# Fitting an antibody to a helix-turn-helix regulator

A small helical surface rich in arginine, lysine and glutamate poses an awkward chemical problem. A binder must pair with charges that water already solvates well, while finding enough nonpolar surface among them to pack against. Here that surface belonged to a helix-turn-helix transcriptional regulator from Bacillota, possibly a single domain of it, and the binder was an antibody Fv.

Target sequence: MDKLRPESEDVMKNTKLIEARQRAGLTQVEVAQKVRVTPICYQRYEAGNRIPKADTAKLIAKALGSTVEELF

Starting antibody: VH: EVQLVQSGAEVKKPGESLKISCKGSGYTSTNLYIGWVRQMPGKGLEWMGIIDANIDFIRYSPSFQGQVTISADKSITTAYLQWSSLKASDTAMYYCARTKPRGGRGFAHWGQGTLVTVSS VL: DIVMTQTPLSSPVTLGQPASISCRSSQSLVGEVGNNFLYWLQQRPGQPPRLLIYEASNRASGVPDRFSGSGAGTDFTLKISRVEAEDVGVYYCMQNINGIRTFGGGTKVEIK

Backbone model:
């Protein structure tokens, strides 16, 4: 972990991702299992601490009946 | 336009098996999100379960788990509801409905219903 | 298992007058980002159910604006501002907060 600028950057929850998951009726664990990431990794996507790689983002969008553009 | 066409009415005896179908049109197999709803004569609606064939996901209502099997054949955009051994208490109208997670709209499209009558 | 309680059981209404249907859930229906996972359906006599309102207050496509949904958390209301003959039927609330859907018992709207 190189550096952190906490006062100049806010980490915002990915509300579009959270909404899409809940509307699909899935838990974070269920999505993580379907897209083959750990539950902790998926939780970080929703928290906004991590943006998934392109391949993972496509799998998440498919699992949630959405698009990468809408979610990320 | 999306349409859901269910198989025809069934008259069965207790102990017989049954598989009813819900065929979708107007969309690809990637949009096969089908829920099943029971309505006993003169009664309200009961959610039985849902299949999301895009990700091979099935969730049953606790009341129906172990009582029925939900499945799909993506190649013909068809969902199924089946019993291994019918009871008289299974007499009801059965609806399929397409759920559409994107946009939070719930059950926007419904089949016409399949009446199942189970009597001795 | 979330219990959905509807009142009244039956609502006889004079044509052109308003109707109001209440739905109460045993648990909060508020999602993680503040939306409410509450849906209203209409079932006309001899027909399959039809979606009227999604996520508490949004009208589905083709639903007349005389139908409105309101409420949050555990208490929700469907209103019909001026009842028409075609509005006769049974109305159901449904929740989907955790992917396990449950319906209310239904409210019959009829013309008196």
């Amino acid at each position: 972990m190189d550096k952190l600028r906490p006062e100049s950057e806010d980490v915002m929850k990915n509300t579009k991702l959270i909404e899409a998951r809940q509307r699909a009726g899935l838990t974070q664990v269920e999505v993580a299992q379907k897209v083959r990431v750990t539950p902790i990794c998926y939780q970080r996507y929703e928290a906004g601490n991590r943006i998934p790689k392109a391949d993972t983002a496509k799998l998440i969008a498919k699992a949630l009946g959405s698009t990468v553009e809408e979610l990320f | 336009e999306v349409q859901l066409v269910q198989s025809g009415a069934e008259v069965k005896k207790p102990g017989e098996s049954l598989k009813i179908s819900c065929k979708g049109s107007g969309y690809t197999s990637t949009n096969l999100y089908i829920g099943w709803v029971r309505q006993m004569p003169g009664k309200g609606l009961e959610w039985m379960g849902i299949i999301d064939a895009n990700i091979d996901f099935i969730r049953y209502s606790p009341s129906f788990q172990g009582q029925v099997t939900i499945s799909a054949d993506k190649s013909i955009t068809t969902a199924y509801l089946q019993w291994s051994s019918l009871k008289a208490s299974d007499t009801a109208m059965y609806y399929c409905a397409r759920t559409k997670p994107r946009g939070g709209r719930g059950f926007a499209h419904w089949g016409q219903g399949t009446l199942v009558t189970v009597s001795s | 298992d979330i219990v959905m309680t509807q009142t009244p059981l039956s609502s006889p209404v004079t044509l052109g007058q308003p109707a109001s249907i209440s739905c109460r859930s045993s648990q909060s229906l508020v999602g993680e980002v503040g939306n409410n996972f509450l849906y209203w359906l209409q079932q006309r006599p001899g027909q399959p159910p039809r979606l009227l309102i999604y996520e508490a207050s949004n009208r589905a496509s083709g639903v007349p604006d005389r139908f409105s949904g309101s409420g949050a958390g555990t208490d929700f209301t469907l209103k019909i501002s001026r009842v028409e003959a075609e509005d006769v039927g049974v109305y159901y609330c449904m929740q989907n907060i955790n992917g396990i859907r449950t319906f209310g018992g239904g409210t019959k709207v009829e013309i008196k």

All structures and outcomes here are computed predictions, and none has been tested by experiment. Residues are numbered sequentially along each chain, without an antibody numbering scheme. Each step applied substitutions to the template, meaning the best design up to that point.

## Step 1: heavy-chain K100R + P101F

In CDR-H3, Lys100 had no stable contact with the target, while Pro101 rested on target Arg23 and Ala24. The modelled interface was essentially unchanged, and the template was retained. Arg100 reached target Ala24 and hydrogen-bonded to the Leu64 backbone, but Phe101 found no steady partner and heavy-chain Arg102 lost target Glu70. Gains and losses may have cancelled.

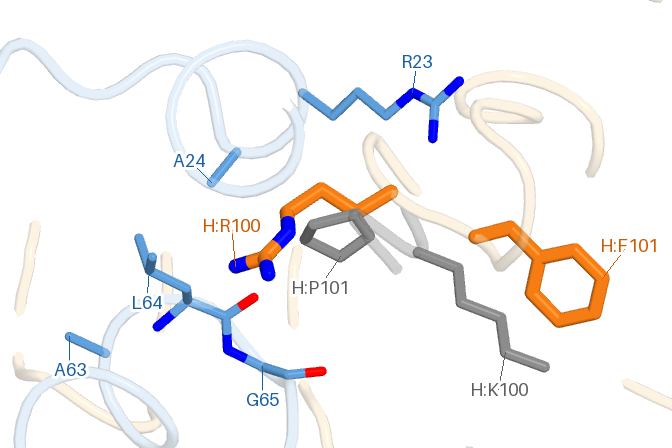
Heavy-chain K100R + P101F near target Arg23, Ala24 and Leu64, with old side chains gray, new ones orange and target residues blue. The close-ups each come from a single predicted structure, whose polar contacts are dashed; the text counts only contacts that most of the models share.

## Step 2: heavy-chain F57Y + G103D

Phe57 in CDR-H2 lay against target Leu26, Glu30 and Lys34, and Gly103 in CDR-H3 grazed target Arg23. The modelled interface held about level, so neither substitution was kept. Tyr57 retained only target Leu26 as a packing partner and hydrogen-bonded to the Gly25 backbone, while Asp103 made no lasting contact. New contacts from heavy-chain Arg105 apparently helped offset losses elsewhere in the two loops.

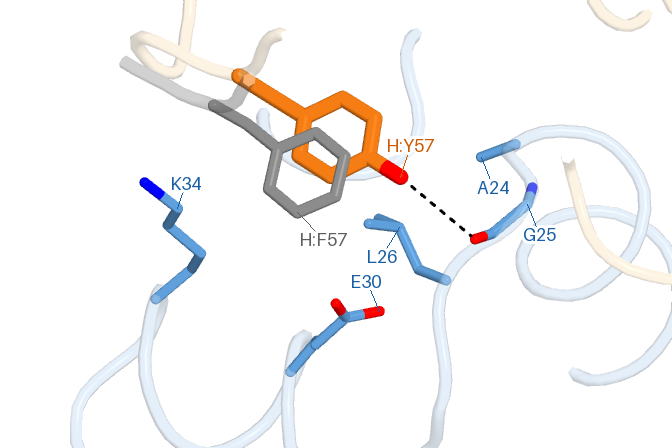
Heavy-chain F57Y beside target Gly25, Leu26, Glu30 and Lys34.

## Step 3: light-chain V33S + F37N

In CDR-L1, Val33 sat against target Thr15, Ile18 and Glu19, and Phe37 covered target Gln22 and Arg23. The modelled interface deteriorated sharply, and the antibody could not be placed reliably. Smaller polar side chains probably gave up nonpolar packing along this target helix, although their separate effects are unknown.

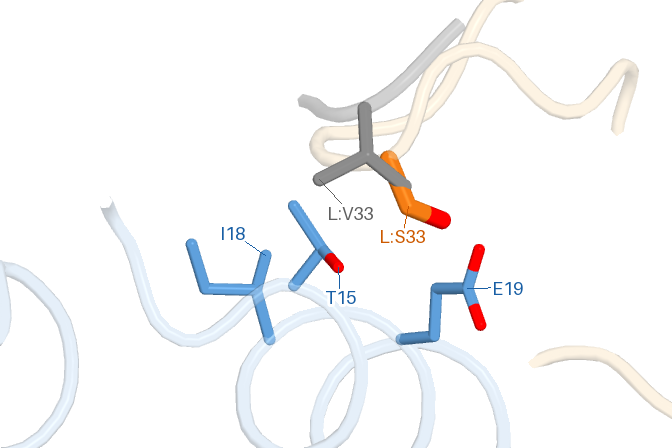
Light-chain V33S overlaid on the template's pose, near target Thr15, Ile18 and Glu19.

## Step 4: heavy-chain P101F

Pro101, which contacted target Arg23 and Ala24, was now replaced alone. This made little difference to the modelled interface, and proline stayed. Phe101 only brushed target Gly65, and heavy-chain Arg102 again lost target Glu70. In possible compensation, heavy-chain Lys100 engaged target Ala24 and Ala63, and light-chain Asn96 hydrogen-bonded to the backbone of target Arg23.

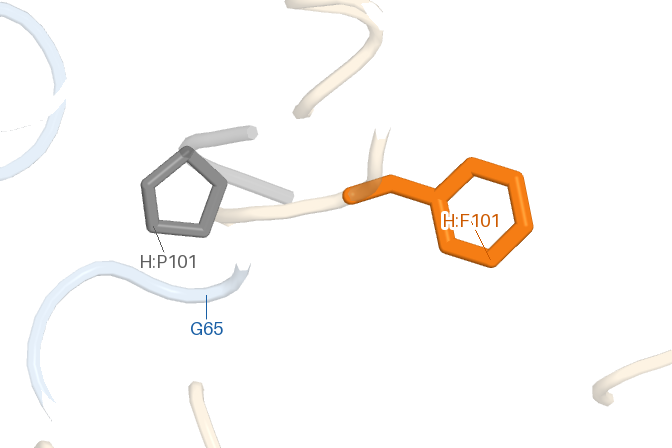
Heavy-chain P101F near target Gly65, with the template overlaid on the new pose.

## Step 5: heavy-chain F57Y + light-chain E32M

Phe57 contacted target Leu26, Glu30 and Lys34. Glu32 formed a salt bridge with target Arg21, lay against Ile18 and Gln22, and made a backbone hydrogen bond to Gln22, though it sat near the like charge of target Glu46. The modelled interface deteriorated greatly, leaving no dependable pose. Since Tyr57 had been tolerated in step 2, the lost salt bridge is the likelier cause, but E32M was never tested alone.

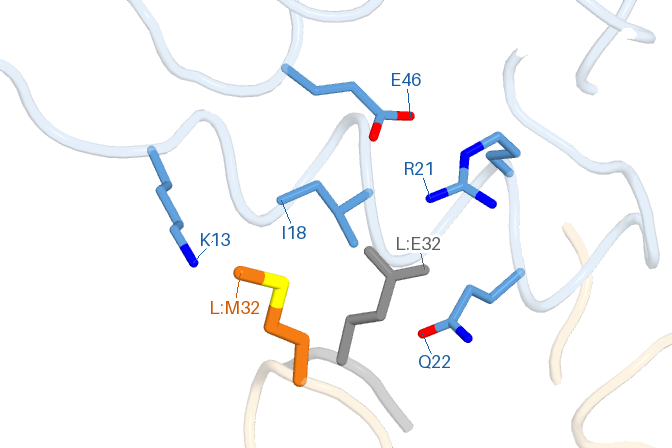
Light-chain E32M overlaid on the template's pose, near target Arg21, Gln22 and Glu46.

## Step 6: heavy-chain N54M + R59G

In CDR-H2, Asn54 scarcely reached target Lys62, whereas Arg59 paired with target Glu30 and hydrogen-bonded to the Gly25 backbone. A large deterioration of the modelled interface followed, with no trustworthy arrangement of the chains. Glycine can replace neither arginine interaction, a plausible explanation, though Met54 may have contributed.

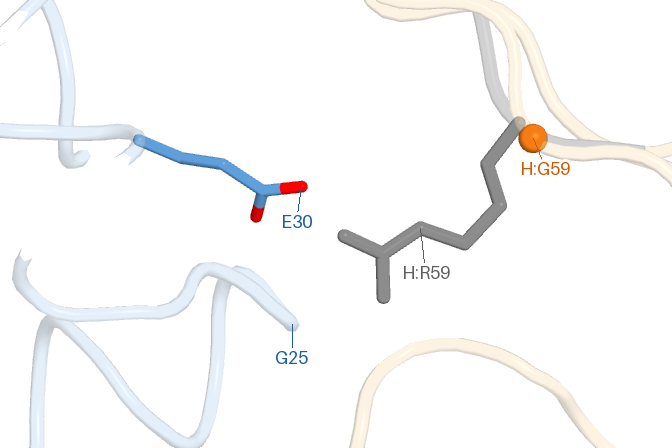
Heavy-chain R59G overlaid on the template's pose, near target Gly25 and Glu30.

## Step 7: light-chain N35Q

Asn35 in CDR-L1 made only glancing contact with target Arg23, and glutamine lengthens it by one methylene group. The modelled interface deteriorated, and the pose became uncertain. So slight a contact does not explain the loss.

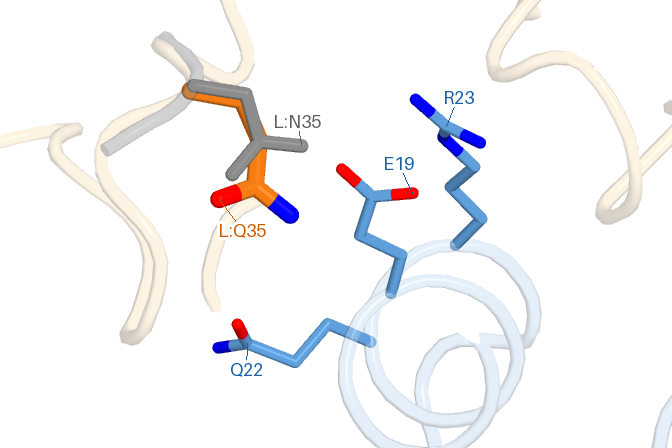
Light-chain N35Q beside target Glu19, Gln22 and Arg23.

## Step 8: heavy-chain R59L + G103W

Arg59 linked target Glu30 and Gly25, while Gly103 lay at the edge of target Arg23. With both replaced, the modelled interface deteriorated severely and no clear placement emerged. Leucine lacks arginine's charge and side-chain hydrogen-bond donors, and tryptophan may have crowded CDR-H3. Either could account for the result.

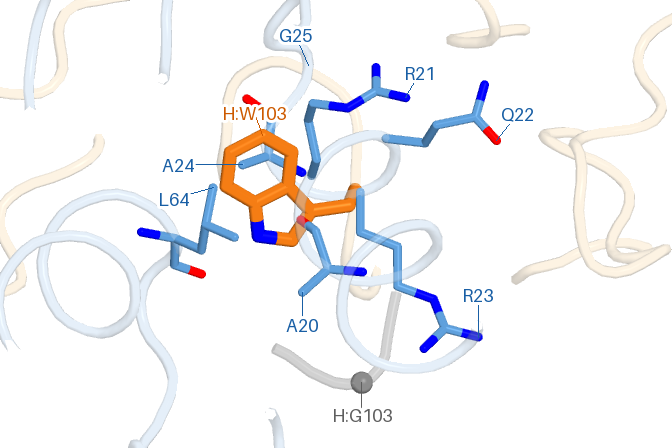
Heavy-chain G103W overlaid on the template's pose, near target Gln22, Arg23 and Ala24.

## Step 9: light-chain G31Y

Gly31 in CDR-L1 just skimmed target Gln22. Tyrosine here made the modelled interface deteriorate steeply, and its contacts could not be assigned. Glycine permits tight spacing and unusual backbone angles, which the loop may need to present light-chain Glu32 and Val33.

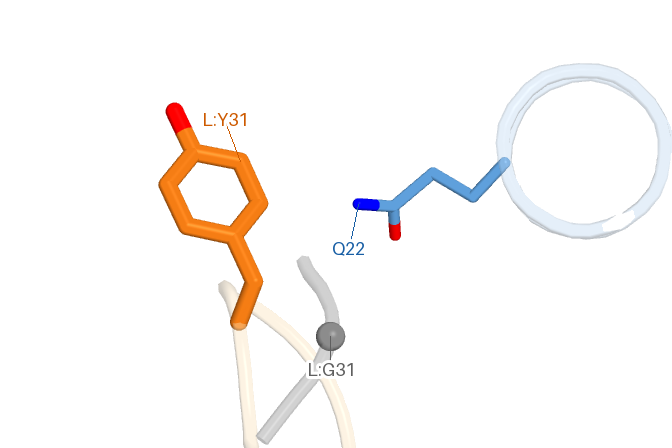
Light-chain G31Y overlaid on the template's pose, near target Gln22.

## Step 10: heavy-chain F57H + light-chain N96Q

Phe57 covered target Leu26, Glu30 and Lys34, and Asn96 in CDR-L3 lightly met target Arg23. The modelled interface deteriorated markedly, with no reliable pose. A smaller, more polar ring may suit the leucine and neighboring aliphatic stems poorly, but the light-chain substitution could share the blame.

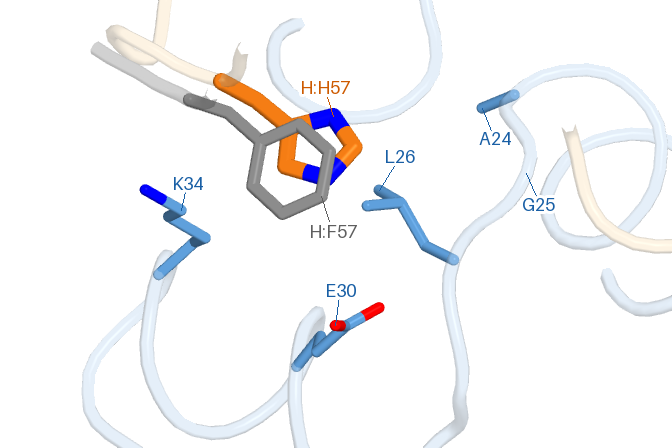
Heavy-chain F57H beside target Leu26, Glu30 and Lys34.

## Step 11: heavy-chain D52Y + light-chain N98Q

Asp52 in CDR-H2 only grazed target Ala63, as Asn98 in CDR-L3 did target Gly25. The modelled interface improved, and both substitutions entered the template. Tyr52 packed against target Ala24 and Leu26 and hydrogen-bonded to the Ala24 backbone, whereas Gln98 had no stable partner.

Tyrosine seems the likelier contributor, since its ring can cover nonpolar side chains while its hydroxyl satisfies exposed backbone. The gain came despite heavy-chain Asp56 losing its backbone hydrogen bond to target Lys34, and heavy-chain Arg102 its packing against target Glu70.

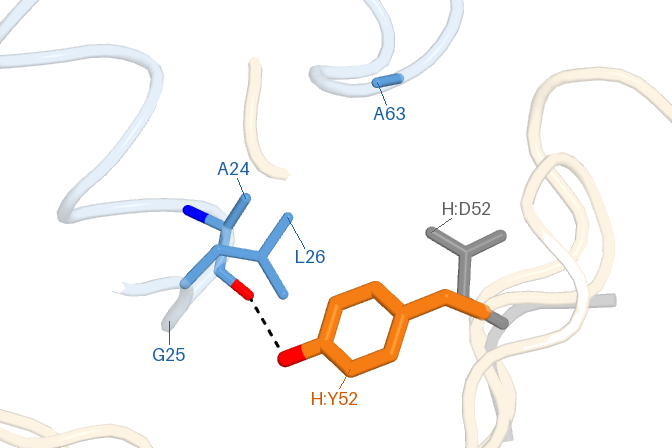
Heavy-chain D52Y beside target Ala24, Leu26 and Ala63.

## Step 12: heavy-chain R102K + light-chain A60E

In the new template, Arg102 lay against target Gly65 and Ser66 and formed a salt bridge with Glu70. Light-chain Ala60 had no steady contact. This pair improved the modelled interface and was carried forward. Lys102 kept the salt bridge and packed against target Glu70 itself, while light-chain Glu60 remained unengaged. The shorter cation may have fitted better, but the two effects were not separated.

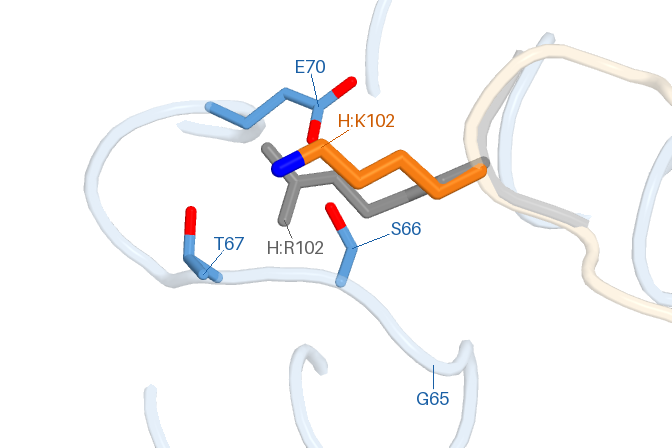
Heavy-chain R102K beside target Gly65, Ser66 and Glu70.

## Step 13: heavy-chain D56W

Asp56 now made only marginal contact with target Lys34. The modelled interface deteriorated with tryptophan, and aspartate was retained. Trp56 also merely brushed that lysine, and heavy-chain Asn54 lost a hydrogen bond to the backbone of target Lys62. The bulk probably disturbed the loop without adding packing.

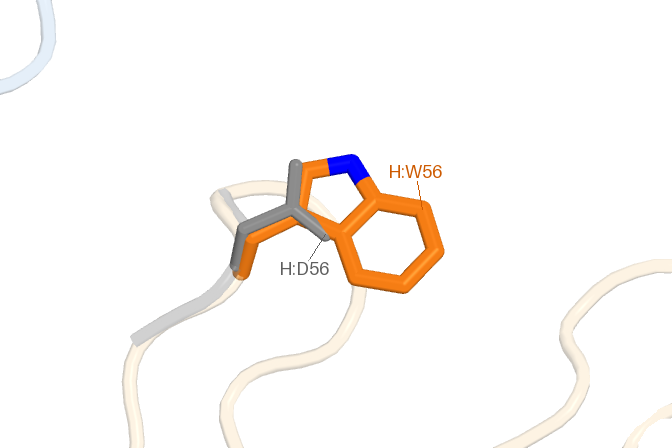
Heavy-chain D56W, with no target residue near enough to be drawn.

## Step 14: heavy-chain F57W + light-chain G31H

Phe57 rested on target Leu26, Glu30 and Lys34, and Gly31 lay just within reach of target Gln22. Enlarging both caused the modelled interface to deteriorate drastically, leaving the pose unresolved. The result agrees with step 9 in suggesting that light-chain position 31 accommodates rings poorly, so Trp57 cannot be judged independently.

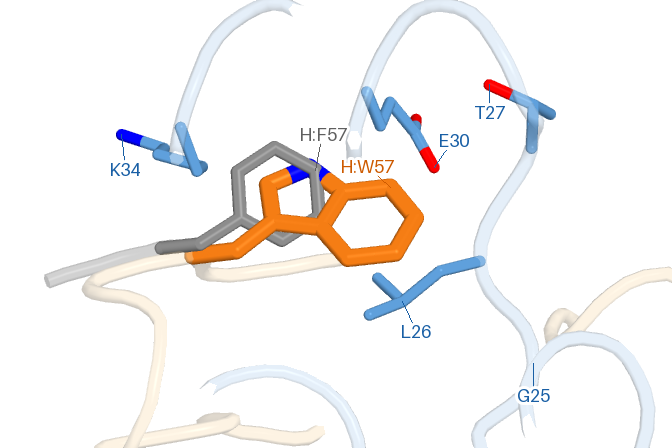
Heavy-chain F57W overlaid on the template's pose, near target Leu26, Glu30 and Lys34.

## Step 15: heavy-chain P101F

Pro101 still contacted target Arg23 and Ala24, but the template now carried the substitutions of steps 11 and 12. This time the modelled interface improved, and Phe101 joined the template. Unlike in step 4, the ring settled against both target residues, presumably offering them a broader nonpolar face than proline. Heavy-chain Tyr52, which also met target Ala24, may have helped position it, although any of the intervening substitutions could have mattered.

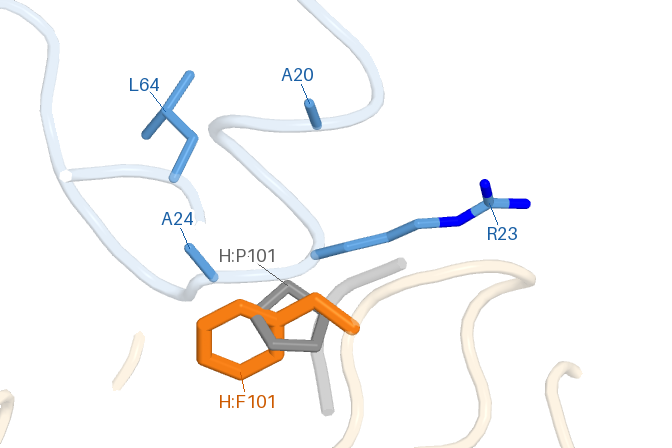
Heavy-chain P101F beside target Ala20, Arg23, Ala24 and Leu64.

## Step 16: heavy-chain Y52D + F101P

These substitutions restored two starting residues, removing Tyr52 from target Ala24 and Leu26 and Phe101 from target Arg23 and Ala24. The modelled interface deteriorated sharply. Asp52 scarcely reached target Ala63, and Pro101 contacted only target Arg23. Heavy-chain Tyr33 took up packing and hydrogen bonding at target Ala24, but apparently could not replace the two rings.

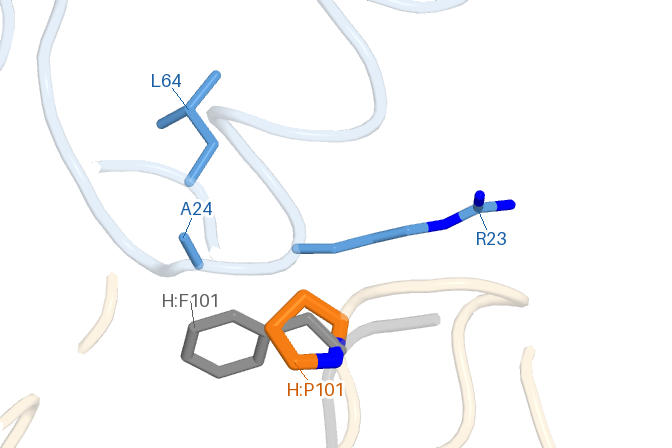
Heavy-chain F101P beside target Arg23, Ala24 and Leu64.

## Step 17: heavy-chain R59Y + F101W

Arg59 engaged target Glu30 and Gly25, while Phe101 covered target Arg23 and Ala24. The result was a severe deterioration of the modelled interface, without a credible pose. Tyrosine cannot form the salt bridge, and tryptophan may have been too large for phenylalanine's place.

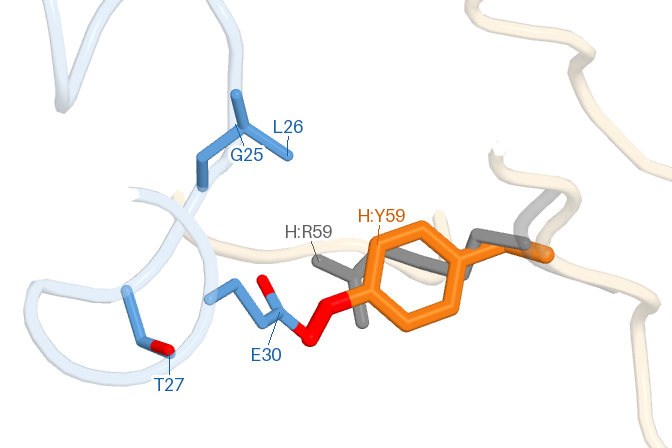
Heavy-chain R59Y beside target Gly25, Leu26, Thr27 and Glu30.

## Step 18: heavy-chain R59Y + light-chain V33F

Arg59, the partner of target Glu30 and Gly25, was replaced together with Val33, which nestled among target Thr15, Ile18 and Glu19. The modelled interface deteriorated greatly, and the new contacts could not be determined. Phenylalanine may have overfilled the valine site. Every variant lacking heavy-chain Arg59 fared far worse, which suggests that its polar interactions mattered, though each carried a second substitution.

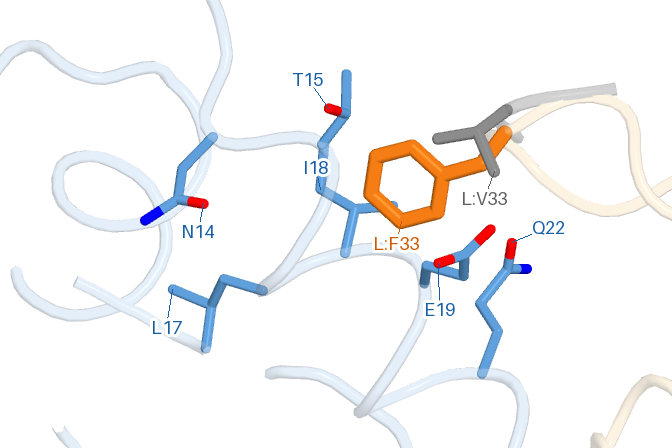
Light-chain V33F overlaid on the template's pose, near target Thr15, Ile18 and Glu19.

## Heavy-chain D52Y + P101F + R102K with light-chain A60E + N98Q

The best design overall was the template from step 15. Its modelled interface was greatly improved over that of the starting antibody, although the prediction was only moderately confident.

Final antibody: VH: EVQLVQSGAEVKKPGESLKISCKGSGYTSTNLYIGWVRQMPGKGLEWMGIIYANIDFIRYSPSFQGQVTISADKSITTAYLQWSSLKASDTAMYYCARTKFKGGRGFAHWGQGTLVTVSS VL: DIVMTQTPLSSPVTLGQPASISCRSSQSLVGEVGNNFLYWLQQRPGQPPRLLIYEASNRESGVPDRFSGSGAGTDFTLKISRVEAEDVGVYYCMQNIQGIRTFGGGTKVEIK

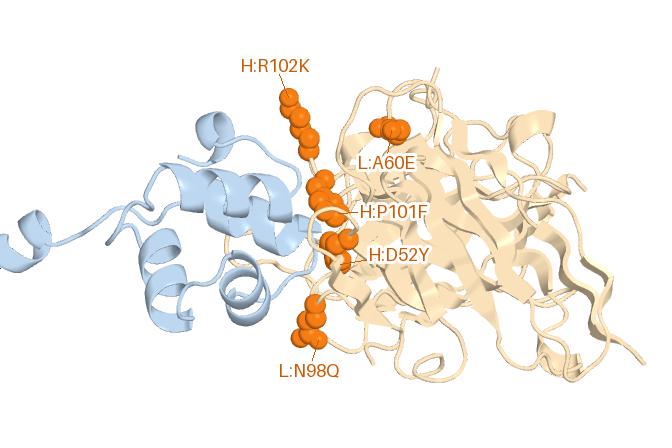
The whole final complex, with the target pale blue, the antibody pale orange and side chains that differ from the start as orange spheres.

## What the target asks of a binder

The predictions favor aromatic packing where the target helix ending in Arg23 and Ala24 turns into the loop bearing Leu26. Heavy-chain Tyr52 supplied a ring and a hydrogen bond there, and heavy-chain Phe101 added another ring, helpful only in the later template. Heavy-chain Phe57 and Ile55 extended the packing toward target Lys34 and Ala63, and heavy-chain Tyr33 met target Lys62 and Gly65. Along the target helix from Thr15 to Arg23, the favored partners were a compact nonpolar valine at light-chain position 33 and phenylalanine at position 37.

Around this packing, the predictions favor complementary charges: heavy-chain Arg59 for target Glu30, light-chain Glu32 for target Arg21, and light-chain Glu55 for target Arg23. The case for heavy-chain Lys102 and light-chain Glu60 and Gln98 is weaker, since none was tested alone or appeared among the final contacts.

The changes to avoid, judged largely from paired substitutions, are removing those salt bridges and replacing nonpolar contact residues with smaller polar ones. Single substitutions also argue against added bulk at light-chain Gly31 and Asn35 and heavy-chain Asp56, where slight contact with the target did not mean freedom to change.